# Fitting a minibinder to a strand flanked by helices

This site posed a double chemical problem. It offered a strand whose backbone could take hydrogen-bonding partners, and beside it helices bearing both greasy and polar side chains. How could one small protein complement both?

The target was a beta-lactamase-related domain-containing protein from Pseudomonadota. Nothing here was measured; every structure and outcome was computed.

The target sequence: MGAEAKATYLVRQSDGSAFAQGGFNATARDYARLGSMLANDGVVQGRQVVPRDFLLDMTDASRQPDAFRPGQMTYHGSRYYGYGFQVWLLPGQARRFVLLGIHGQAIYVDPQSRLTMVHLAVGQDASGDASGAHLGAERDALWRGVVEKFGR

The starting 69-residue minibinder: MSEDVEVLLRLAAEASGSASRVRTVIELLEDDEPRLVLFIETEGGKITRARSVDLDSTGVYDLRDPEAA

Predicted complex (target, then binder):
Amino acid sequence: MGAEAKATYLVRQSDGSAFAQGGFNATARDYARLGSMLANDGVVQGRQVVPRDFLLDMTDASRQPDAFRPGQMTYHGSRYYGYGFQVWLLPGQARRFVLLGIHGQAIYVDPQSRLTMVHLAVGQDASGDASGAHLGAERDALWRGVVEKFGR
Amino acid sequence: MSEDVEVLLRLAAEASGSASRVRTVIELLEDDEPRLVLFIETEGGKITRARSVDLDSTGVYDLRDPEAA
């Protein structure tokens, strides 16, 4: 499978289509596997399955247009996230990012720390509306606590 | 249960008050392998299930009740 096919697979995962098709109960394992691969910069069981430079193009804030960096764009009334290729960029010096699904799924990744957090929420309304914004803030706060505990 | 796990469980409960049910998986890798995997399930901001798994040999994630295991 060439780099184009690997990029297509990753894009489909990051746009949330696999989240919706995978169902709630089965997806925690698949999401954790995806997050682990991203936290390991594309390496699975000793093999580079996604080119590292392609992941940097997707997830490195310095490779994005200035308007898409954290602090420079607005998403749901906040300037907290930036946007890379199919992923949301988190503020700070370390390359940290999150994949967001439309059904309240999130995969946070910190490759420098070899750390990932999968967050699967079921609520009355898991959309990006008012309740989704509050869920997002709580989820981001949890991730910051996790990074504070295990990061670097 | 380690202090690090207790802190994370508290944070997860605090962060889950807006959703009716949340599953959180936290994974830290060391030398290309999982070192710590923590599975947390909350309902209405309360921990209902939690499991910490040492994955040296398997890497399998079990979302069942860890208190029974």
């Amino acid at each position: 499978m060439g780099a184009e096919a690997k990029a297509t697979y990753l894009v489909r995962q990051s746009d949330g289509s696999a989240f919706a098709q995978g169902g709630f109960n089965a997806t925690a394992r698949d999401y954790a596997r995806l997050g682990s691969m991203l936290a390991n910069d594309g390496v699975v069981q000793g093999r580079q399955v996604v080119p590292r430079d392609f992941l940097l193009d997707m997830t490195d804030a310095s490779r994005q247009p200035d308007a898409f960096r954290p602090g420079q764009m607005t998403y749901h009334g906040s300037r907290y996230y930036g946007y890379g290729f199919q992923v949301w960029l988190l503020p700070g010096q370390a390359r940290r990012f999150v994949l967001l699904g439309i059904h309240g799924q999130a995969i946070y990744v910190d490759p420098q720390s070899r750390l990932t957090m999968v967050h699967l929420a079921v609520g009355q309304d898991a959309s990006g509306d008012a309740s989704g914004a509050h869920l997002g803030a709580e989820r981001d706060a949890l991730w910051r606590g996790v990074v504070e505990k295990f990061g670097r | 249960m380690s202090e690090d796990v207790e802190v994370l469980l508290r944070l997860a409960a605090e962060a889950s008050g807006s959703a009716s049910r949340v599953r959180t998986v936290i994974e830290l890798l060391e030398d290309d392998e999982p070192r710590l995997v923590l599975f947390i399930e909350t309902e209405g901001g309360k921990i209902t299930r939690a499991r910490s798994v040492d994955l040296d040999s398997t890497g399998v994630y079990d979302l069942r009740d860890p208190e029974a295991a």

In the starting model, the binder's first strand paired with target residues R114 through V122, while its first helix lay against the target helix carrying L142 and V146. Each variant made a single replacement in the working design, meaning the best binder so far.

## 1. S16G

Binder S16, at the end of the first helix, only grazed target E138. With glycine there, predicted affinity seemed about the same as the working design's, and serine stayed. G16 made no lasting contact. Elsewhere, binder L55 reached target A32, while binder S18 stopped resting against target H134.

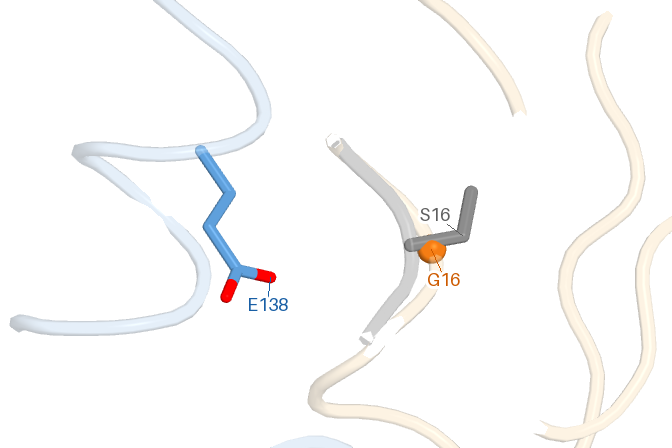
S16G near target E138, with the old side chain in gray, the new residue in orange and the target in blue. In every panel, a dashed line is a polar contact in that particular model; a bond that most other predictions lack is treated as absent in the text.

## 2. A12K

Binder A12, in the same helix, rested against target L142. The model's verdict on lysine was a binder likely far looser than the working design. No reliable pose emerged. Presumably a long, charged side chain could not fit a snug, nonpolar spot.

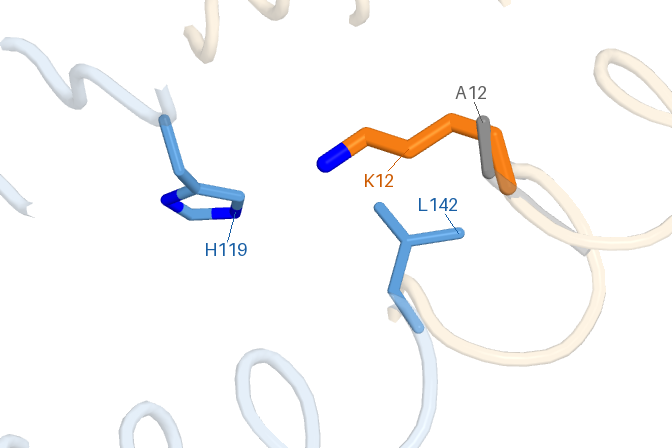
A12K with target H119 and L142.

## 3. L29M

Binder L29 ended the first strand, touching target S36, N40 and R114 and pairing with the R114 backbone. The thing to know about L29M was that it left the predicted interaction essentially alone, so leucine stayed. Methionine kept all but the N40 contact, suggesting that a flexible hydrophobic chain could stand in.

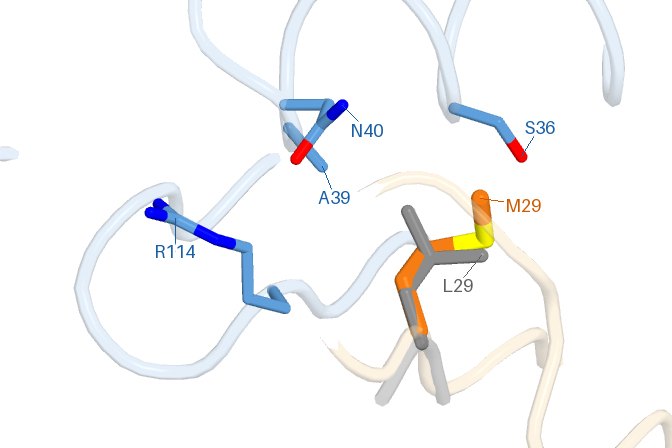
L29M among target S36, A39, N40 and R114.

## 4. Y61L

Binder Y61, on the fourth strand, lay against target R29 and A32. Compared with the working design, the binder carrying Y61L showed little change in computed affinity and was not kept. The pose shifted and leucine found no steady partner, so the ring's contacts may have been dispensable.

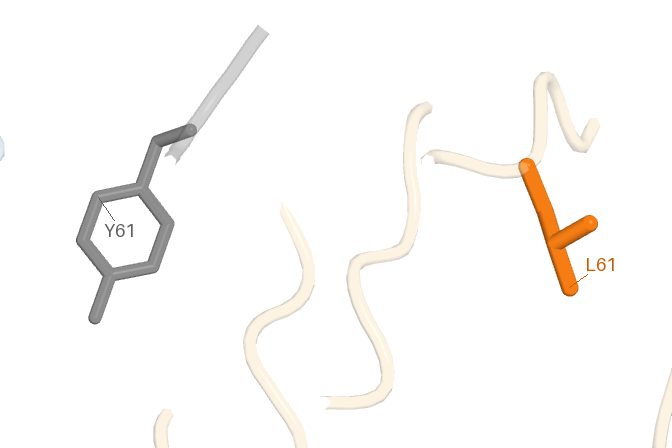
Y61L, with the old binder laid onto the new pose.

## 5. V22I

Binder V22, on the pairing strand, sat against target H119 and A121. Isoleucine brought a predicted loss of affinity. The complex could no longer be modelled with confidence, perhaps because the extra carbon crowded the paired strands.

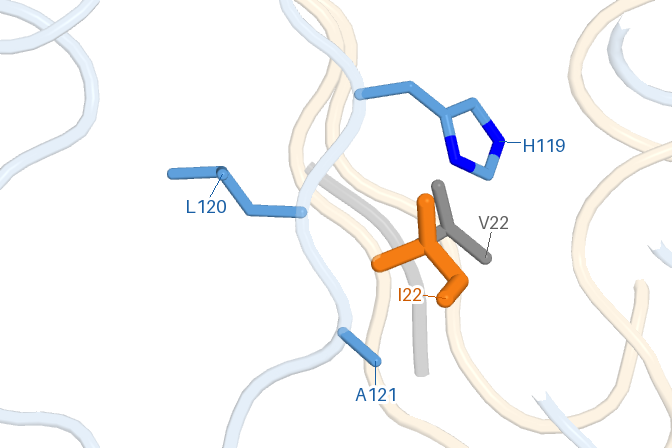
V22I beside target H119, L120 and A121.

## 6. E27H

Further along that strand, binder E27 paired with target T116, backbone to backbone. With histidine present, modelled binding appeared diminished, and the pose became uncertain. Histidine can form the same backbone bond, so that contact did not explain the loss.

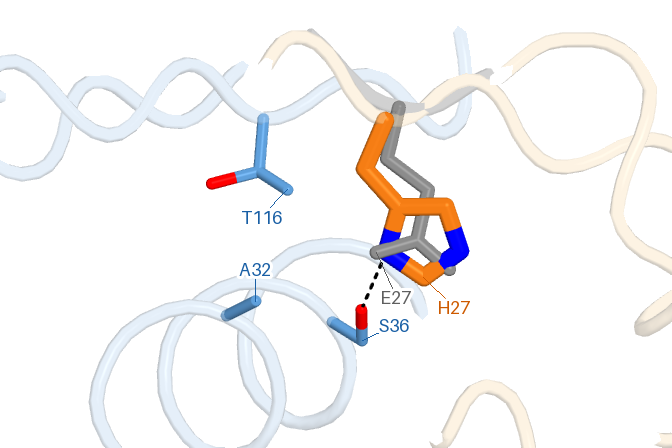
E27H with target A32, S36 and T116.

## 7. Y61H

Here histidine replaced binder Y61, the tyrosine touching target R29 and A32. Predicted affinity seemed to match the working design's, and tyrosine remained. Like leucine, histidine held no steady contact, again implying that this position contributed little.

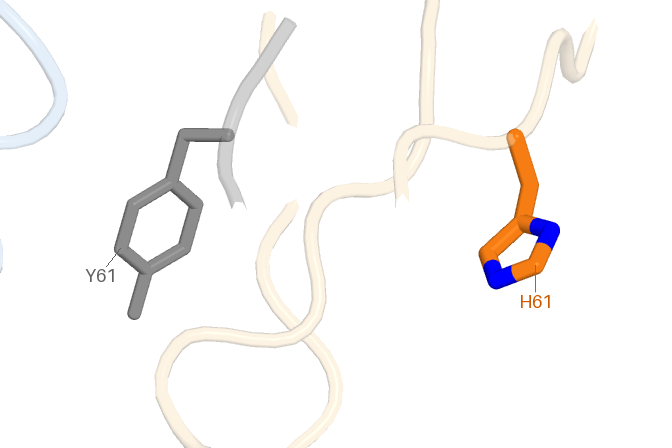
Y61H, with the old binder superimposed on the new pose.

## 8. L29N

Asparagine took the place of binder L29, against target S36, N40 and R114. The calculation returned a binder likely much looser than the working design, with no dependable pose. Since methionine had been tolerated, the probable cause was the exchange of nonpolar surface for a polar amide.

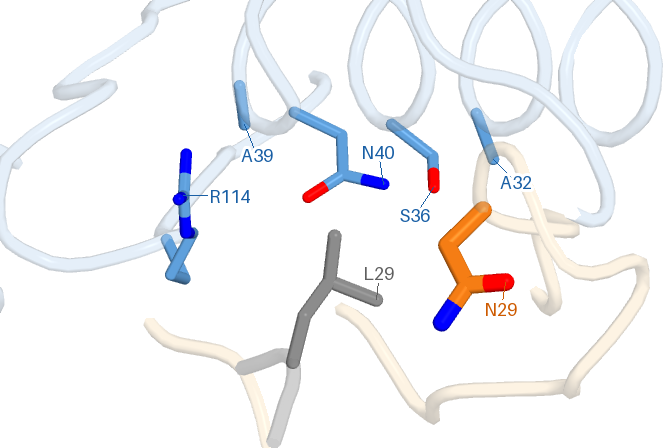
L29N laid onto the earlier pose, near target S36, A39, N40 and R114.

## 9. L29D

What about aspartate for that same leucine, beside the positive charge of target R114? The point about L29D was that it greatly weakened the predicted interaction. The binder could not be placed reliably. Any attraction to arginine was probably outweighed by lost packing and the cost of stripping water from a carboxylate.

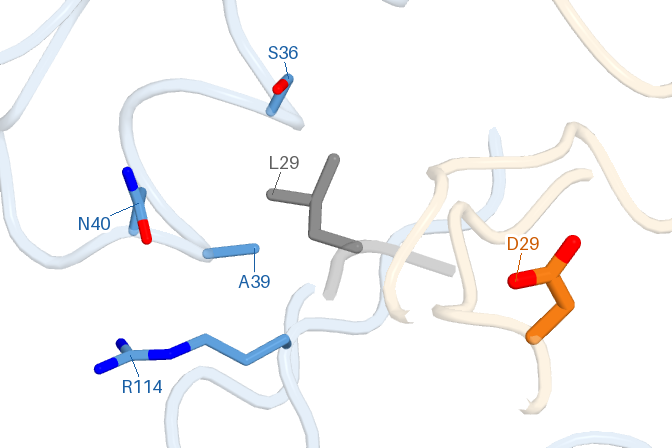
L29D laid onto the earlier pose, near target S36, A39, N40 and R114.

## 10. I26Q

Binder I26 reached from the pairing strand to target M117 and V146. Relative to the working design, the glutamine variant showed a large loss of computed affinity. Its pose was unresolved, plausibly because an amide would find few hydrogen-bonding partners between those greasy side chains.

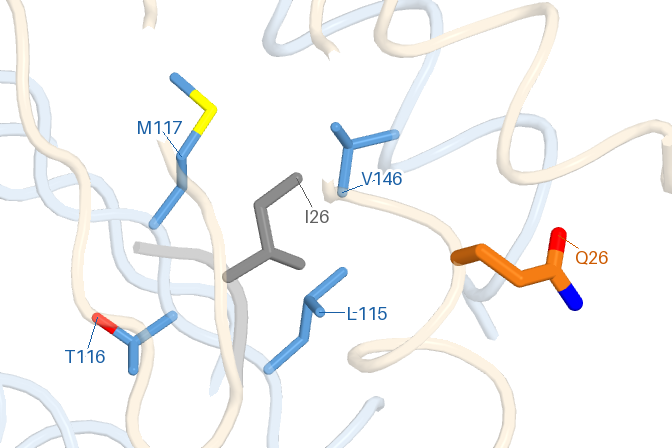
I26Q laid onto the earlier pose, with target L115, T116, M117 and V146.

## 11. T24S

Binder T24, on the same face of the strand, also touched target M117. Serine led to a predicted drop in affinity and left no trustworthy pose. Threonine's methyl group may have supplied packing, and its branched shape may have helped keep the strand extended.

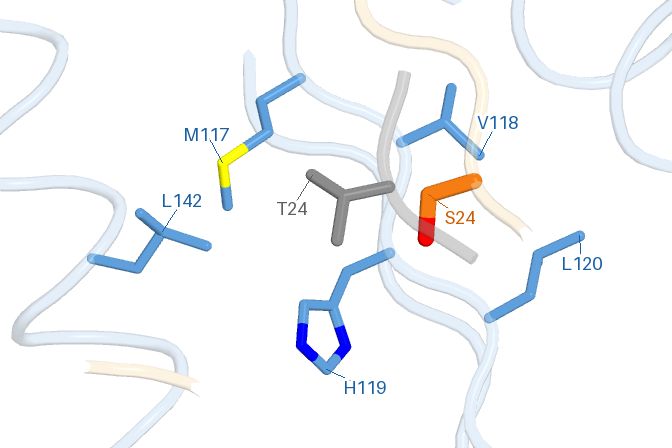
T24S laid onto the earlier pose, near target M117 through L120 and L142.

## 12. R21G

Binder R21, early in the strand, paired with the backbone of target V122. With glycine in its place, modelled binding appeared sharply diminished. No convincing pose remained. Glycine retains the backbone's bonding groups, but its flexibility probably made the strand harder to hold in shape.

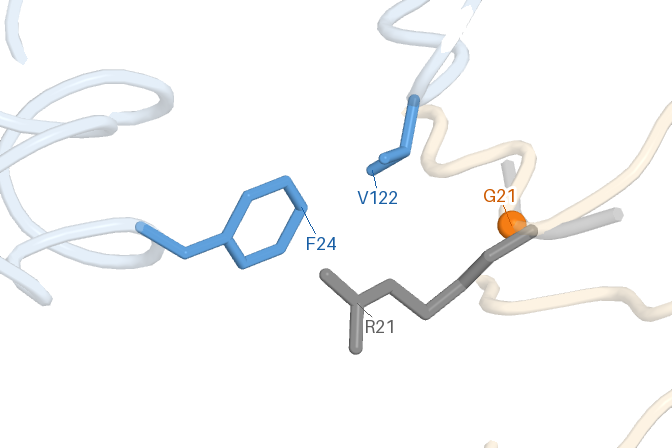
R21G with target F24 and V122.

## 13. V25I

Binder V25, in mid-strand, held target V118 through backbone hydrogen bonding. With isoleucine, predicted affinity seemed higher, and this variant became the working design.

I25 preserved the pairing and also reached A28 on a target helix, while binder E27 settled against target T116. The added carbon likely filled spare room. The same replacement had hurt at binder position 22, so the available space apparently differed from one spot to the next.

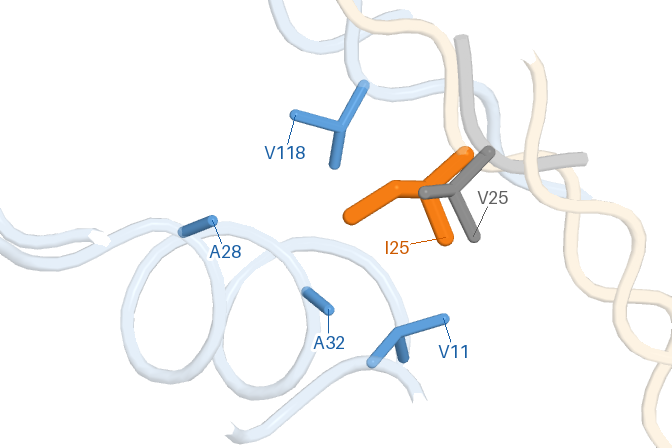
V25I with target V11, A28, A32 and V118.

## 14. S18N

Binder S18, in the loop between helix and strand, hydrogen-bonded to target E138 through both side chain and backbone. The verdict on asparagine was a binder predicted to be tighter than the working design, and S18N was carried forward with V25I.

N18 itself had no lasting target contact. The pose shifted, bringing binder L11 against target A141 and L142, and binder L38 against target F150. Meanwhile binder V7, L8 and E27 lost their packing with target K149, F150 and T116, respectively. The benefit may have come from reseating the hydrophobic surfaces, though the contacts alone did not settle it.

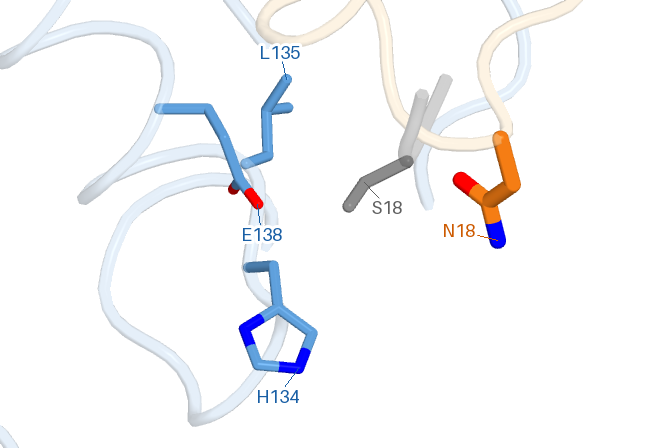
S18N near target H134, L135 and E138.

## 15. S20E

Binder S20, at the start of the strand, offered a side-chain hydrogen bond to the backbone of target V122. The thing to know about S20E was that it strengthened the predicted interaction, so it joined the working design.

E20 paired with V122 backbone to backbone and leaned on target G123, while binder I26 gained contact with target F150. No salt bridge appeared for the glutamate, which suggested better strand seating as the cause.

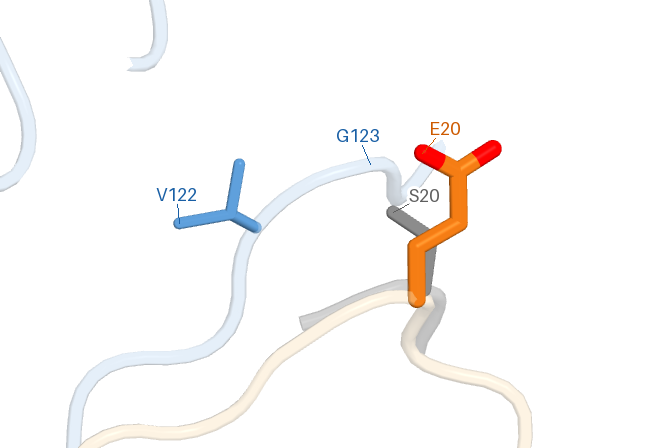
S20E beside target V122 and G123.

## 16. G17F

Binder G17, in the loop, only brushed target L135. Against the working design, the binder carrying phenylalanine showed a steep loss of computed affinity. The ring merely skimmed target E138. Binder I26 and L38 lost target F150, although binder L8 gained it, and binder P34 left target S36. Perhaps the turn needed glycine's small size or backbone freedom.

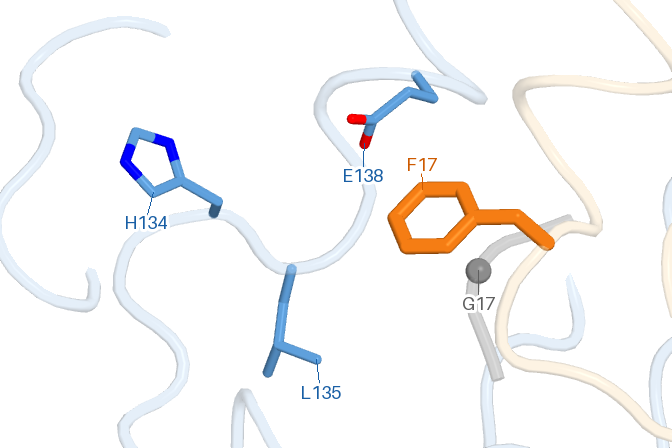
G17F with target H134, L135 and E138.

## 17. E20P

Binder E20 paired with target V122 and touched G123. Proline produced a large predicted loss of affinity. It lay against target G123 and Q124, but the backbone bond vanished, and binder P34 left target S36. Unlike serine and glutamate, proline has no backbone amide hydrogen and suits strands poorly, which likely disrupted the pairing.

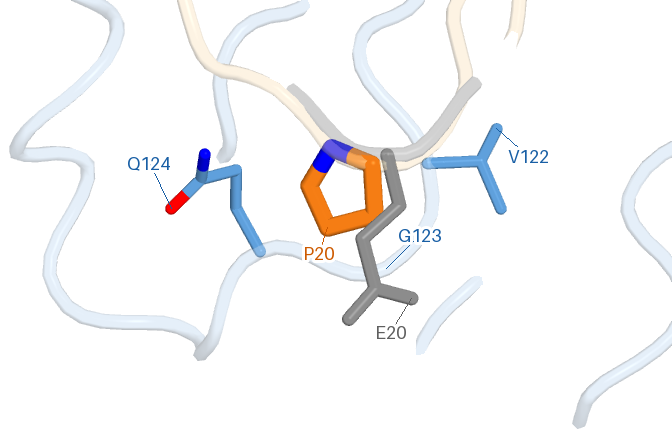
E20P with target V122, G123 and Q124.

## 18. L29F

By now binder L29 touched target A39 as well as S36, N40 and R114. In the presence of phenylalanine, modelled binding appeared greatly diminished. F29 kept S36 and R114, including the backbone bond, but lost A39 and N40.

Binder D32 also lost its hydrogen bond to target N40 and its salt bridge to R114. Binder L11 left target A141, though binder L8 and L36 gained target F150. The rigid ring was probably too bulky for a space that accepted leucine and methionine.

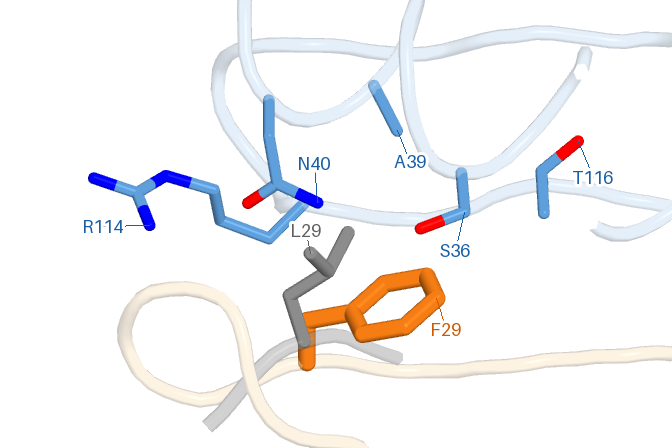
L29F among target S36, A39, N40, R114 and T116.

## What this target wants from a binder

The best design combined V25I, S18N and S20E. It had a confidently modelled interface and was predicted to bind far better than the start.

Its sequence: MSEDVEVLLRLAAEASGNAERVRTIIELLEDDEPRLVLFIETEGGKITRARSVDLDSTGVYDLRDPEAA

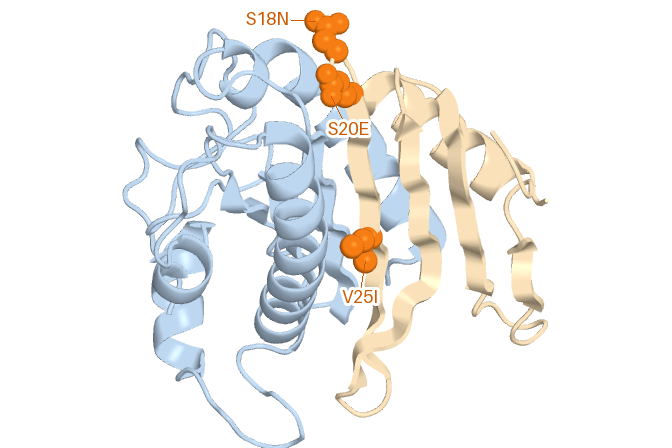
The final complex, with the target pale blue, the binder pale orange and the replaced side chains as orange spheres.

The predictions favored a binder strand, positions 20 to 29, paired along the target's backbone and carrying closely fitted side chains. They preferred valine at 22, threonine at 24, isoleucine at 25 toward target A28, and isoleucine at 26 against target M117, V146 and F150. Position 29 suited leucine or methionine. Glutamate did best at 20 and outdid histidine at 27.

Beyond the strand, they favored a small alanine at 12 against target L142, with glycine at 17 and asparagine at 18 in the loop. Binder L8, L11, A15, L28, V37 and L38 added nonpolar contacts, though none was varied. Positions 16 and 61 tolerated what was tried.

The predictions argued most strongly against lysine at 12, polar side chains at 26 or 29, phenylalanine at 17 or 29, and proline or glycine at the start of the pairing strand.